# An antibody Fv against a Paenibacillaceae DUF1292 protein

Target, a DUF1292 domain-containing protein: MNITIRNAQLEQVPEPERGYIGKVELVVEGHAEPYEVTLFTKRGKEWDYSLHFLNEPGKEEEILALETLISEDDDMFDRIIDAVWDFYEANEEQSASE

Starting Fv: VH: QVQLQESGPGLVKPSETLSLTCTVSGFSFNLYYYHWVRQAPGKGLEWLGVIFSDGSPKYNTPFTSRLTISVDTSKNQFSLKLSSVTAADTAVYYCARGGRSSPAHWGQGTLVTVSS VL: EIVLTQSPDFQSVTPKEKVTITCRASQSLTYNLHWYQQKPDQSPKLLIKHVSTLASGIPSRFSGSGSGTDFTLTINSLEAEDAATYYCQQGKGGRLTFGQGTKLEIK

The site is largely helical and acidic, lined by target D75, D78, D82, D86, E89 and E92. Target M76, I81 and W85 offer nonpolar surface, and a neighbouring loop, R43–G44–K45, carries positive charge. Binder residues are marked heavy-chain or light-chain, and unmarked residues belong to the target. Numbering is sequential along each chain and follows no antibody scheme.

All structures and outcomes here come from computation, not experiment. Each mutant is compared with its parent, the best design so far.

## CDR-H3 and CDR-L1 on the acidic face

The first mutant is heavy-chain R97→L, at the base of CDR-H3, where the arginine forms a salt bridge with target E89. Predicted binding is about unchanged, and the parent stays. Leucine finds no steady partner, and heavy-chain S102 loses its hydrogen bond to D82. The salt bridge apparently adds little net benefit here.

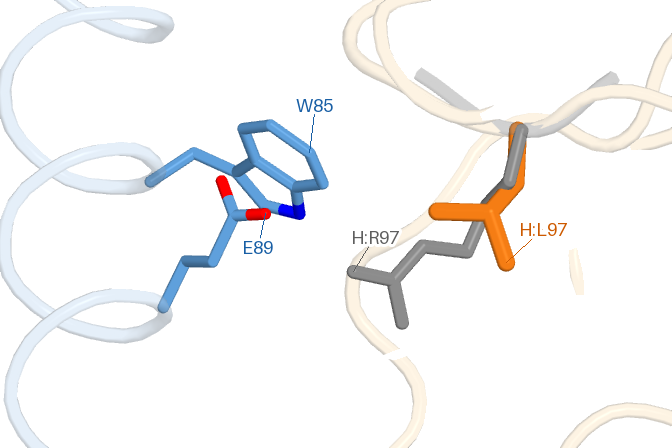
Heavy-chain R97→L near target W85 and E89, with the old side chain gray, the new one orange and target residues blue. Throughout, dashed lines are the polar contacts of just the one model drawn; the text goes by what most predictions agree on, which may be fewer bonds.

Light-chain Y31→R replaces a CDR-L1 tyrosine that rests against target M76 and R79 and hydrogen-bonds to the backbone of M1 and I3. Binding after this replacement is predicted to be weaker, so it is dropped. The mutant cannot be placed reliably. Plausibly, arginine gives up the ring's packing and brings a like charge close to R79.

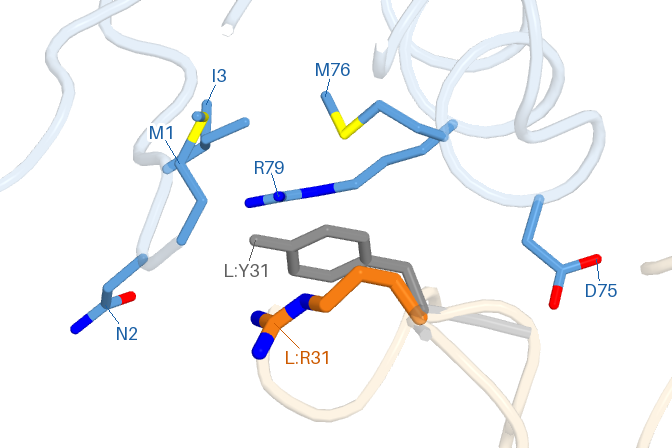
Light-chain Y31→R, laid onto the parent's pose, with target M1, I3, M76 and R79.

Heavy-chain S102→Y enlarges a CDR-H3 serine that hydrogen-bonds to target D82. The mutant is predicted to be a better binder and becomes the parent. The tyrosine lies against D82 and hydrogen-bonds to D86, and that longer reach may explain the gain. The pose also shifts: heavy-chain Y32 meets W85, while heavy-chain D54 loses its salt bridge to K45.

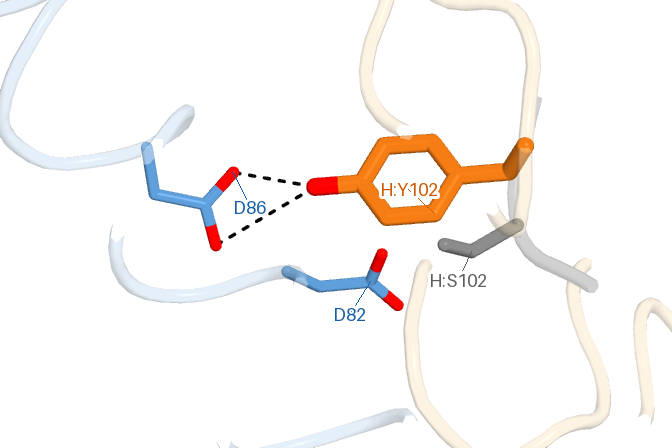
Heavy-chain S102→Y with target D82 and D86.

## CDR-H2, the basic loop and the aspartates

Heavy-chain S56→Q + light-chain N32→K changes a CDR-H2 serine now touching target R43 and a CDR-L1 asparagine now hydrogen-bonded to D78. The predicted effect is strongly detrimental, and the pair is discarded. No trustworthy pose emerges, and neither replacement can be blamed alone. Adding a lysine near aspartates evidently guarantees nothing.

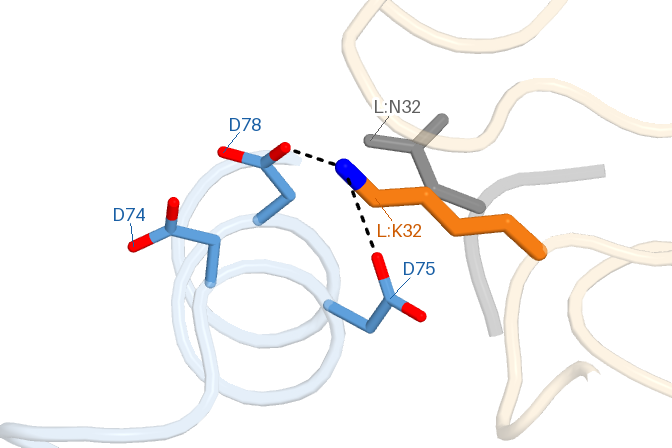
Light-chain N32→K with target D74, D75 and D78.

Heavy-chain G55→Y + P57→Q alters a CDR-H2 glycine whose backbone hydrogen-bonds to target R43 and a proline that grazes K45. Predicted binding is greatly weakened relative to the parent, which stays. The mutant's placement is uncertain. Glycine permits unusual backbone angles and proline restricts them, so losing both may reshape the loop.

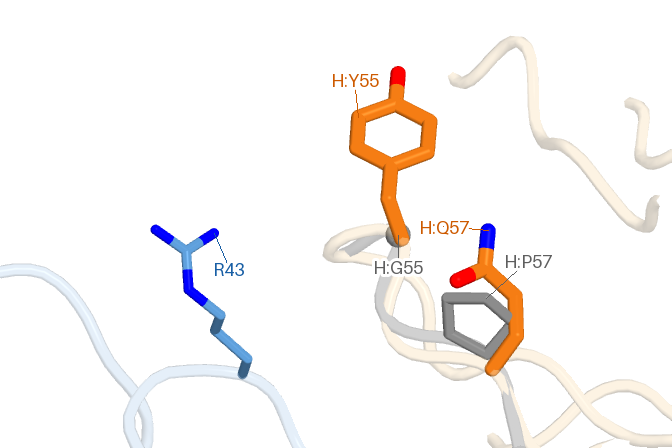
Heavy-chain G55→Y + P57→Q beside target R43.

Heavy-chain F52→S removes a CDR-H2 ring nestled against target Y20, R43, G44 and W85. Computed binding is much weaker, and phenylalanine is retained. There is no dependable structure to inspect, but serine is probably too small and polar to replace that broad packing.

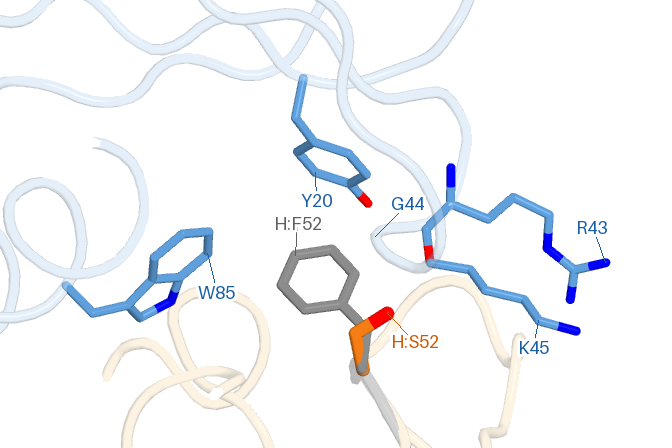
Heavy-chain F52→S, laid onto the parent's pose, with target Y20, R43, G44, K45 and W85.

## The heavy chain between D82 and K45

Heavy-chain Y102→R exchanges the tyrosine spanning target D82 and D86 for a positive side chain. This is expected to be a poorer binder, so the tyrosine stays. Arginine forms salt bridges with both aspartates, yet contacts are lost elsewhere, including heavy-chain Y32 with E89 and heavy-chain Y33 with the G44 backbone. Pairing charges means stripping water from them, and the ring's packing may be worth more.

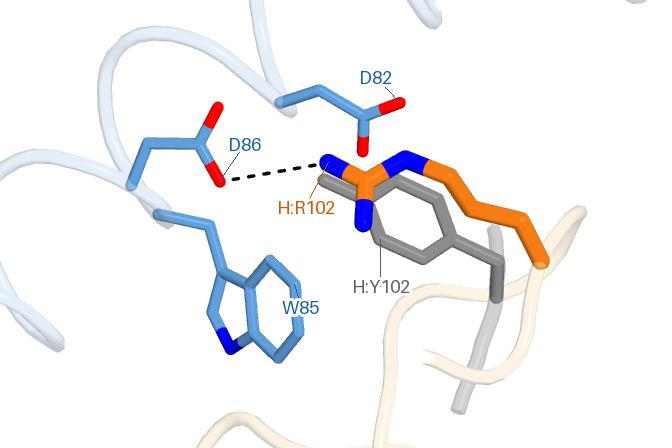
Heavy-chain Y102→R with target D82, W85 and D86.

Heavy-chain S56→D + G99→S changes the serine against target R43 and a CDR-H3 glycine that only brushes D82 and W85. The predicted effect is favorable, and both replacements pass into the new parent. The aspartate forms a salt bridge with K45, and the new serine hydrogen-bonds to D82. Each looks chemically suited to its partner, though their contributions cannot be separated.

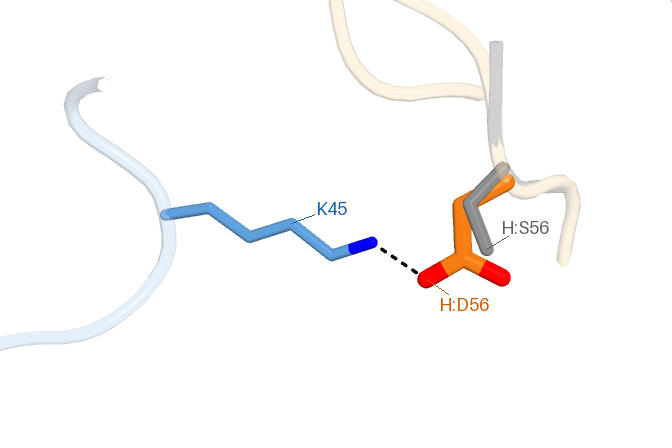
Heavy-chain S56→D with target K45, the old binder laid onto the new pose.

Heavy-chain F52→Y adds a hydroxyl to the ring now lying along target R43, G44 and K45. Predicted binding is essentially unchanged, and the replacement is not kept. Tyrosine still covers G44 and K45 and hydrogen-bonds to the R43 backbone, while heavy-chain D54 regains its salt bridge. Taken with the serine mutant, this suggests that the ring is what matters.

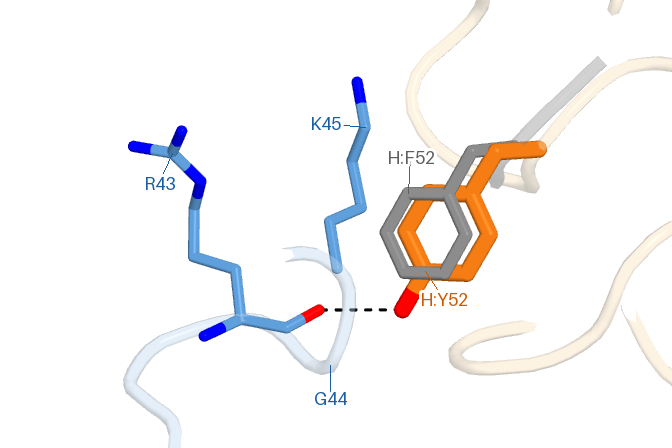
Heavy-chain F52→Y with target R43, G44 and K45.

## The light-chain loops

Light-chain L54→S replaces a CDR-L2 leucine that has no lasting contact with the target. Modelled binding is about the same, and the parent stays. Serine makes no steady contact either, consistent with a position that contributes little to the interface.

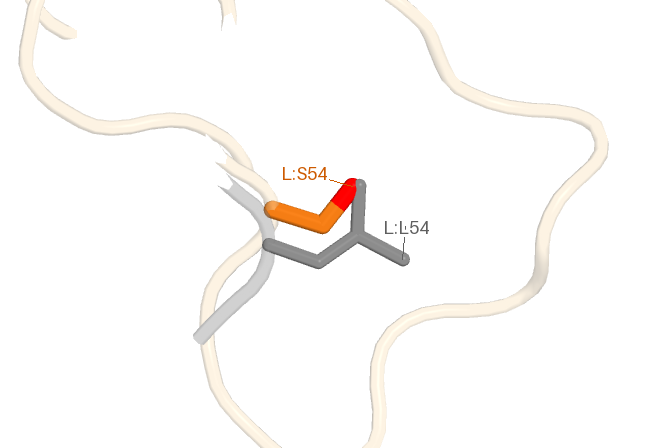
Light-chain L54→S, with no target residue close enough to draw.

Light-chain L96→F replaces a CDR-L3 leucine that also has no lasting target contact. The mutant is predicted to bind better and becomes the parent. Phenylalanine does not engage the target either, but heavy-chain S28 gains a hydrogen bond to E92, heavy-chain D54 a salt bridge to K45, and heavy-chain S99 packing against W85. This part of CDR-L3 usually meets the heavy chain, so the ring may act indirectly by adjusting how the loops sit.

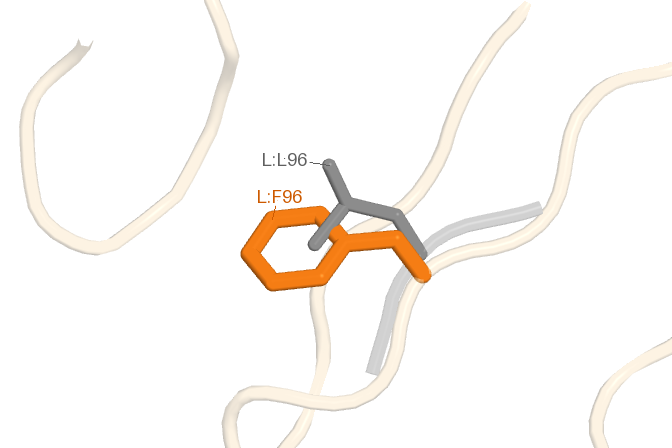
Light-chain L96→F, with no target residue close enough to draw.

Light-chain Y31→Q + N32→H changes the tyrosine lying against target I3, M76 and R79 and the asparagine now hydrogen-bonded to D75. The computed effect is severely detrimental, and neither is kept. Histidine touches D75 and hydrogen-bonds to D78, but glutamine holds no steady contact. Loss of the tyrosine is a likely cause, given the earlier arginine mutant, although histidine may contribute.

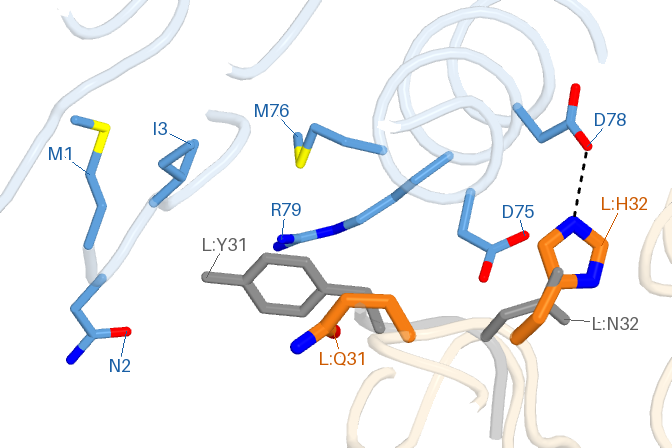
Light-chain Y31→Q + N32→H with target I3, D75, M76, D78 and R79.

## CDR-H1 and CDR-L1 at the ends of the site

Heavy-chain F27→E puts an acid in place of a CDR-H1 ring that leans on target E92 and E93. Predicted binding is roughly unchanged, and the parent stays. Glutamate has no steady partner, and heavy-chain Y102 loses its packing against D82. At this edge, the new charge can perhaps escape into solvent.

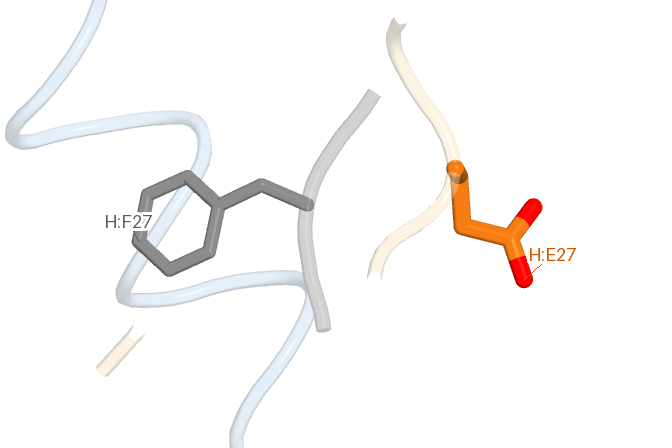
Heavy-chain F27→E, the old binder laid onto the new pose, with no target residue close enough to draw.

Light-chain L29→A shortens a CDR-L1 leucine that only skims target D75. Binding is predicted to be weaker, so leucine is retained. Alanine skims D75 too, and direct contact does not explain the result. The leucine may support the loop from within, since contacts as distant as heavy-chain S28 with E92 and heavy-chain S99 with W85 disappear.

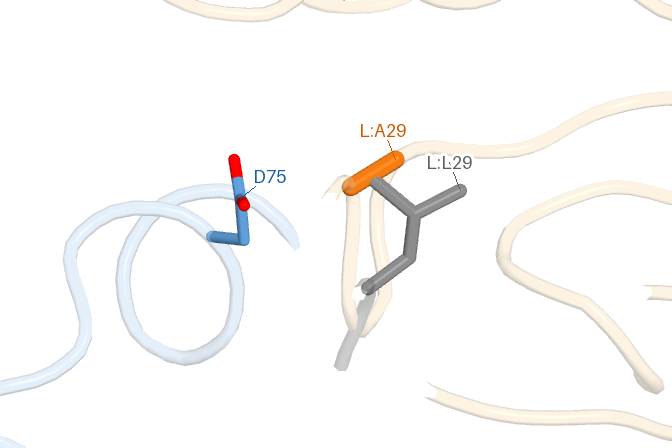
Light-chain L29→A beside target D75.

## CDR-H3 and its neighbours along the helix

Heavy-chain R100→P replaces an arginine that forms a salt bridge with target D78, lies against I81 and hydrogen-bonds to the K45 backbone, while its own backbone bonds to D82. The mutant is expected to be a far poorer binder and is dropped. Proline touches I81, D82 and W85 but makes none of those polar interactions. It has neither a charge nor a backbone NH, which probably explains the loss.

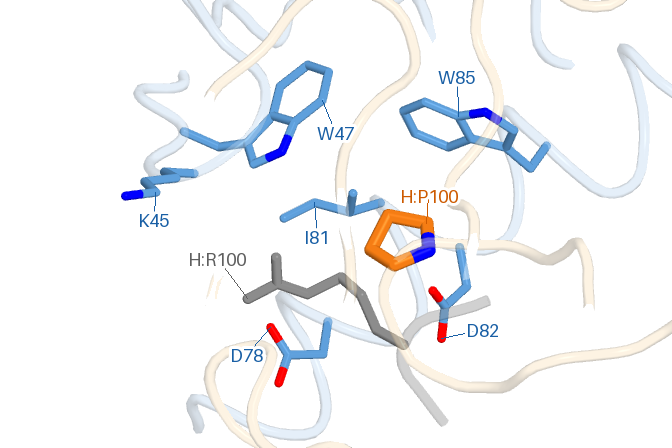
Heavy-chain R100→P with target K45, D78, I81, D82 and W85.

Heavy-chain Y33→W + H105→Y enlarges a CDR-H1 tyrosine in glancing contact with target K45 and a CDR-H3 histidine hydrogen-bonded to E89. The predicted effect is detrimental, and the parent stays. Tryptophan settles against K45 and the new tyrosine bonds to E93, but heavy-chain F27, S28 and S99 lose contacts with E93, E92 and W85, respectively. Either larger ring might be displacing its neighbours.

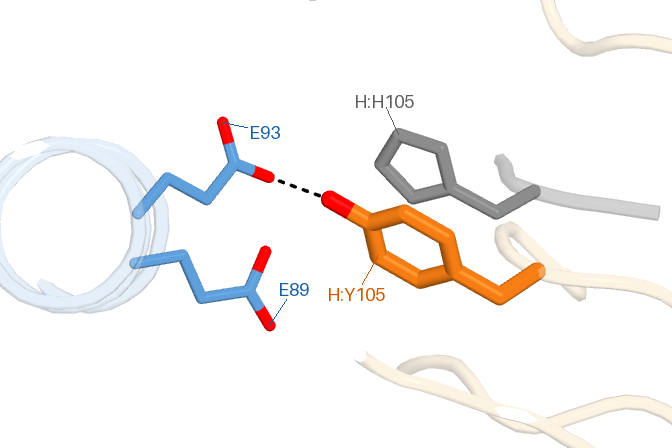
Heavy-chain H105→Y with target E89 and E93.

Heavy-chain S101→Y enlarges another CDR-H3 serine that hydrogen-bonds to target D82. Predicted binding is greatly weakened relative to the parent, and serine is kept. The tyrosine instead packs against and bonds to D78, while heavy-chain S28 and Y32 lose their hydrogen bonds to E92 and heavy-chain D54 its bridge to K45. There seems to be too little room for a ring here, although the same replacement is favored one position along.

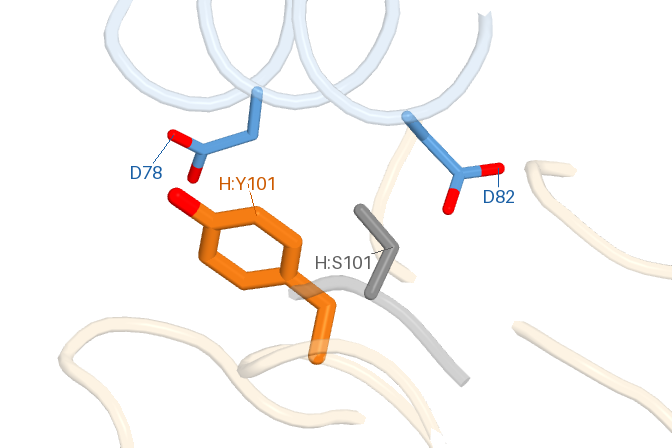
Heavy-chain S101→Y with target D78 and D82.

## The whole interface

The best design carries heavy-chain S56→D + G99→S + S102→Y and light-chain L96→F, and is predicted to bind far better than the starting Fv.

Its sequence: VH: QVQLQESGPGLVKPSETLSLTCTVSGFSFNLYYYHWVRQAPGKGLEWLGVIFSDGDPKYNTPFTSRLTISVDTSKNQFSLKLSSVTAADTAVYYCARGSRSYPAHWGQGTLVTVSS VL: EIVLTQSPDFQSVTPKEKVTITCRASQSLTYNLHWYQQKPDQSPKLLIKHVSTLASGIPSRFSGSGSGTDFTLTINSLEAEDAATYYCQQGKGGRFTFGQGTKLEIK

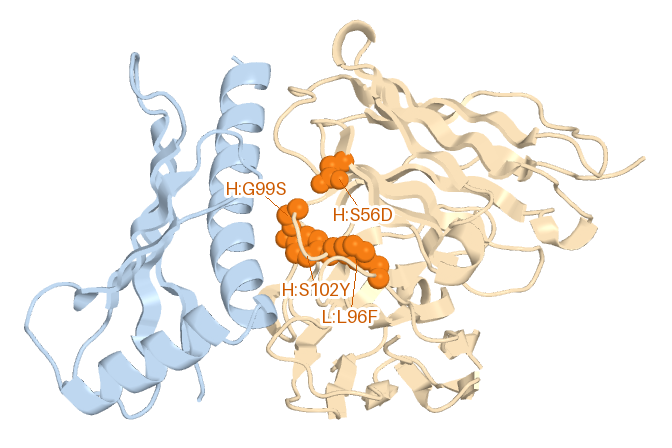
The final complex, with the target pale blue, the binder pale orange and side chains that differ from the start as orange spheres.

Along the acidic helix, the predictions favor a closely fitted CDR-H3: arginine at heavy-chain 100 for target D78 and I81, small hydrogen-bond donors at heavy-chain 99 and 101 for D82, and tyrosine at heavy-chain 102 reaching D86. At the basic loop, they favor an aromatic ring at heavy-chain 52 and acidic side chains facing K45, though heavy-chain D56 and S99 are supported only as a pair. In the light chain, they favor tyrosine at 31 against target I3, M76 and R79, with light-chain L29 and F96 as probable structural supports.

Heavy-chain 27 and 97 and light-chain 54 tolerate the replacements tried. The predictions argue against removing the rings at heavy-chain 52 or light-chain 31, placing proline at heavy-chain 100 or bulk at heavy-chain 101, and replacing the CDR-H2 glycine and proline together. They also discourage adding positive charge simply because the target is acidic: every mutant that introduces arginine or lysine is predicted to bind less well than its parent.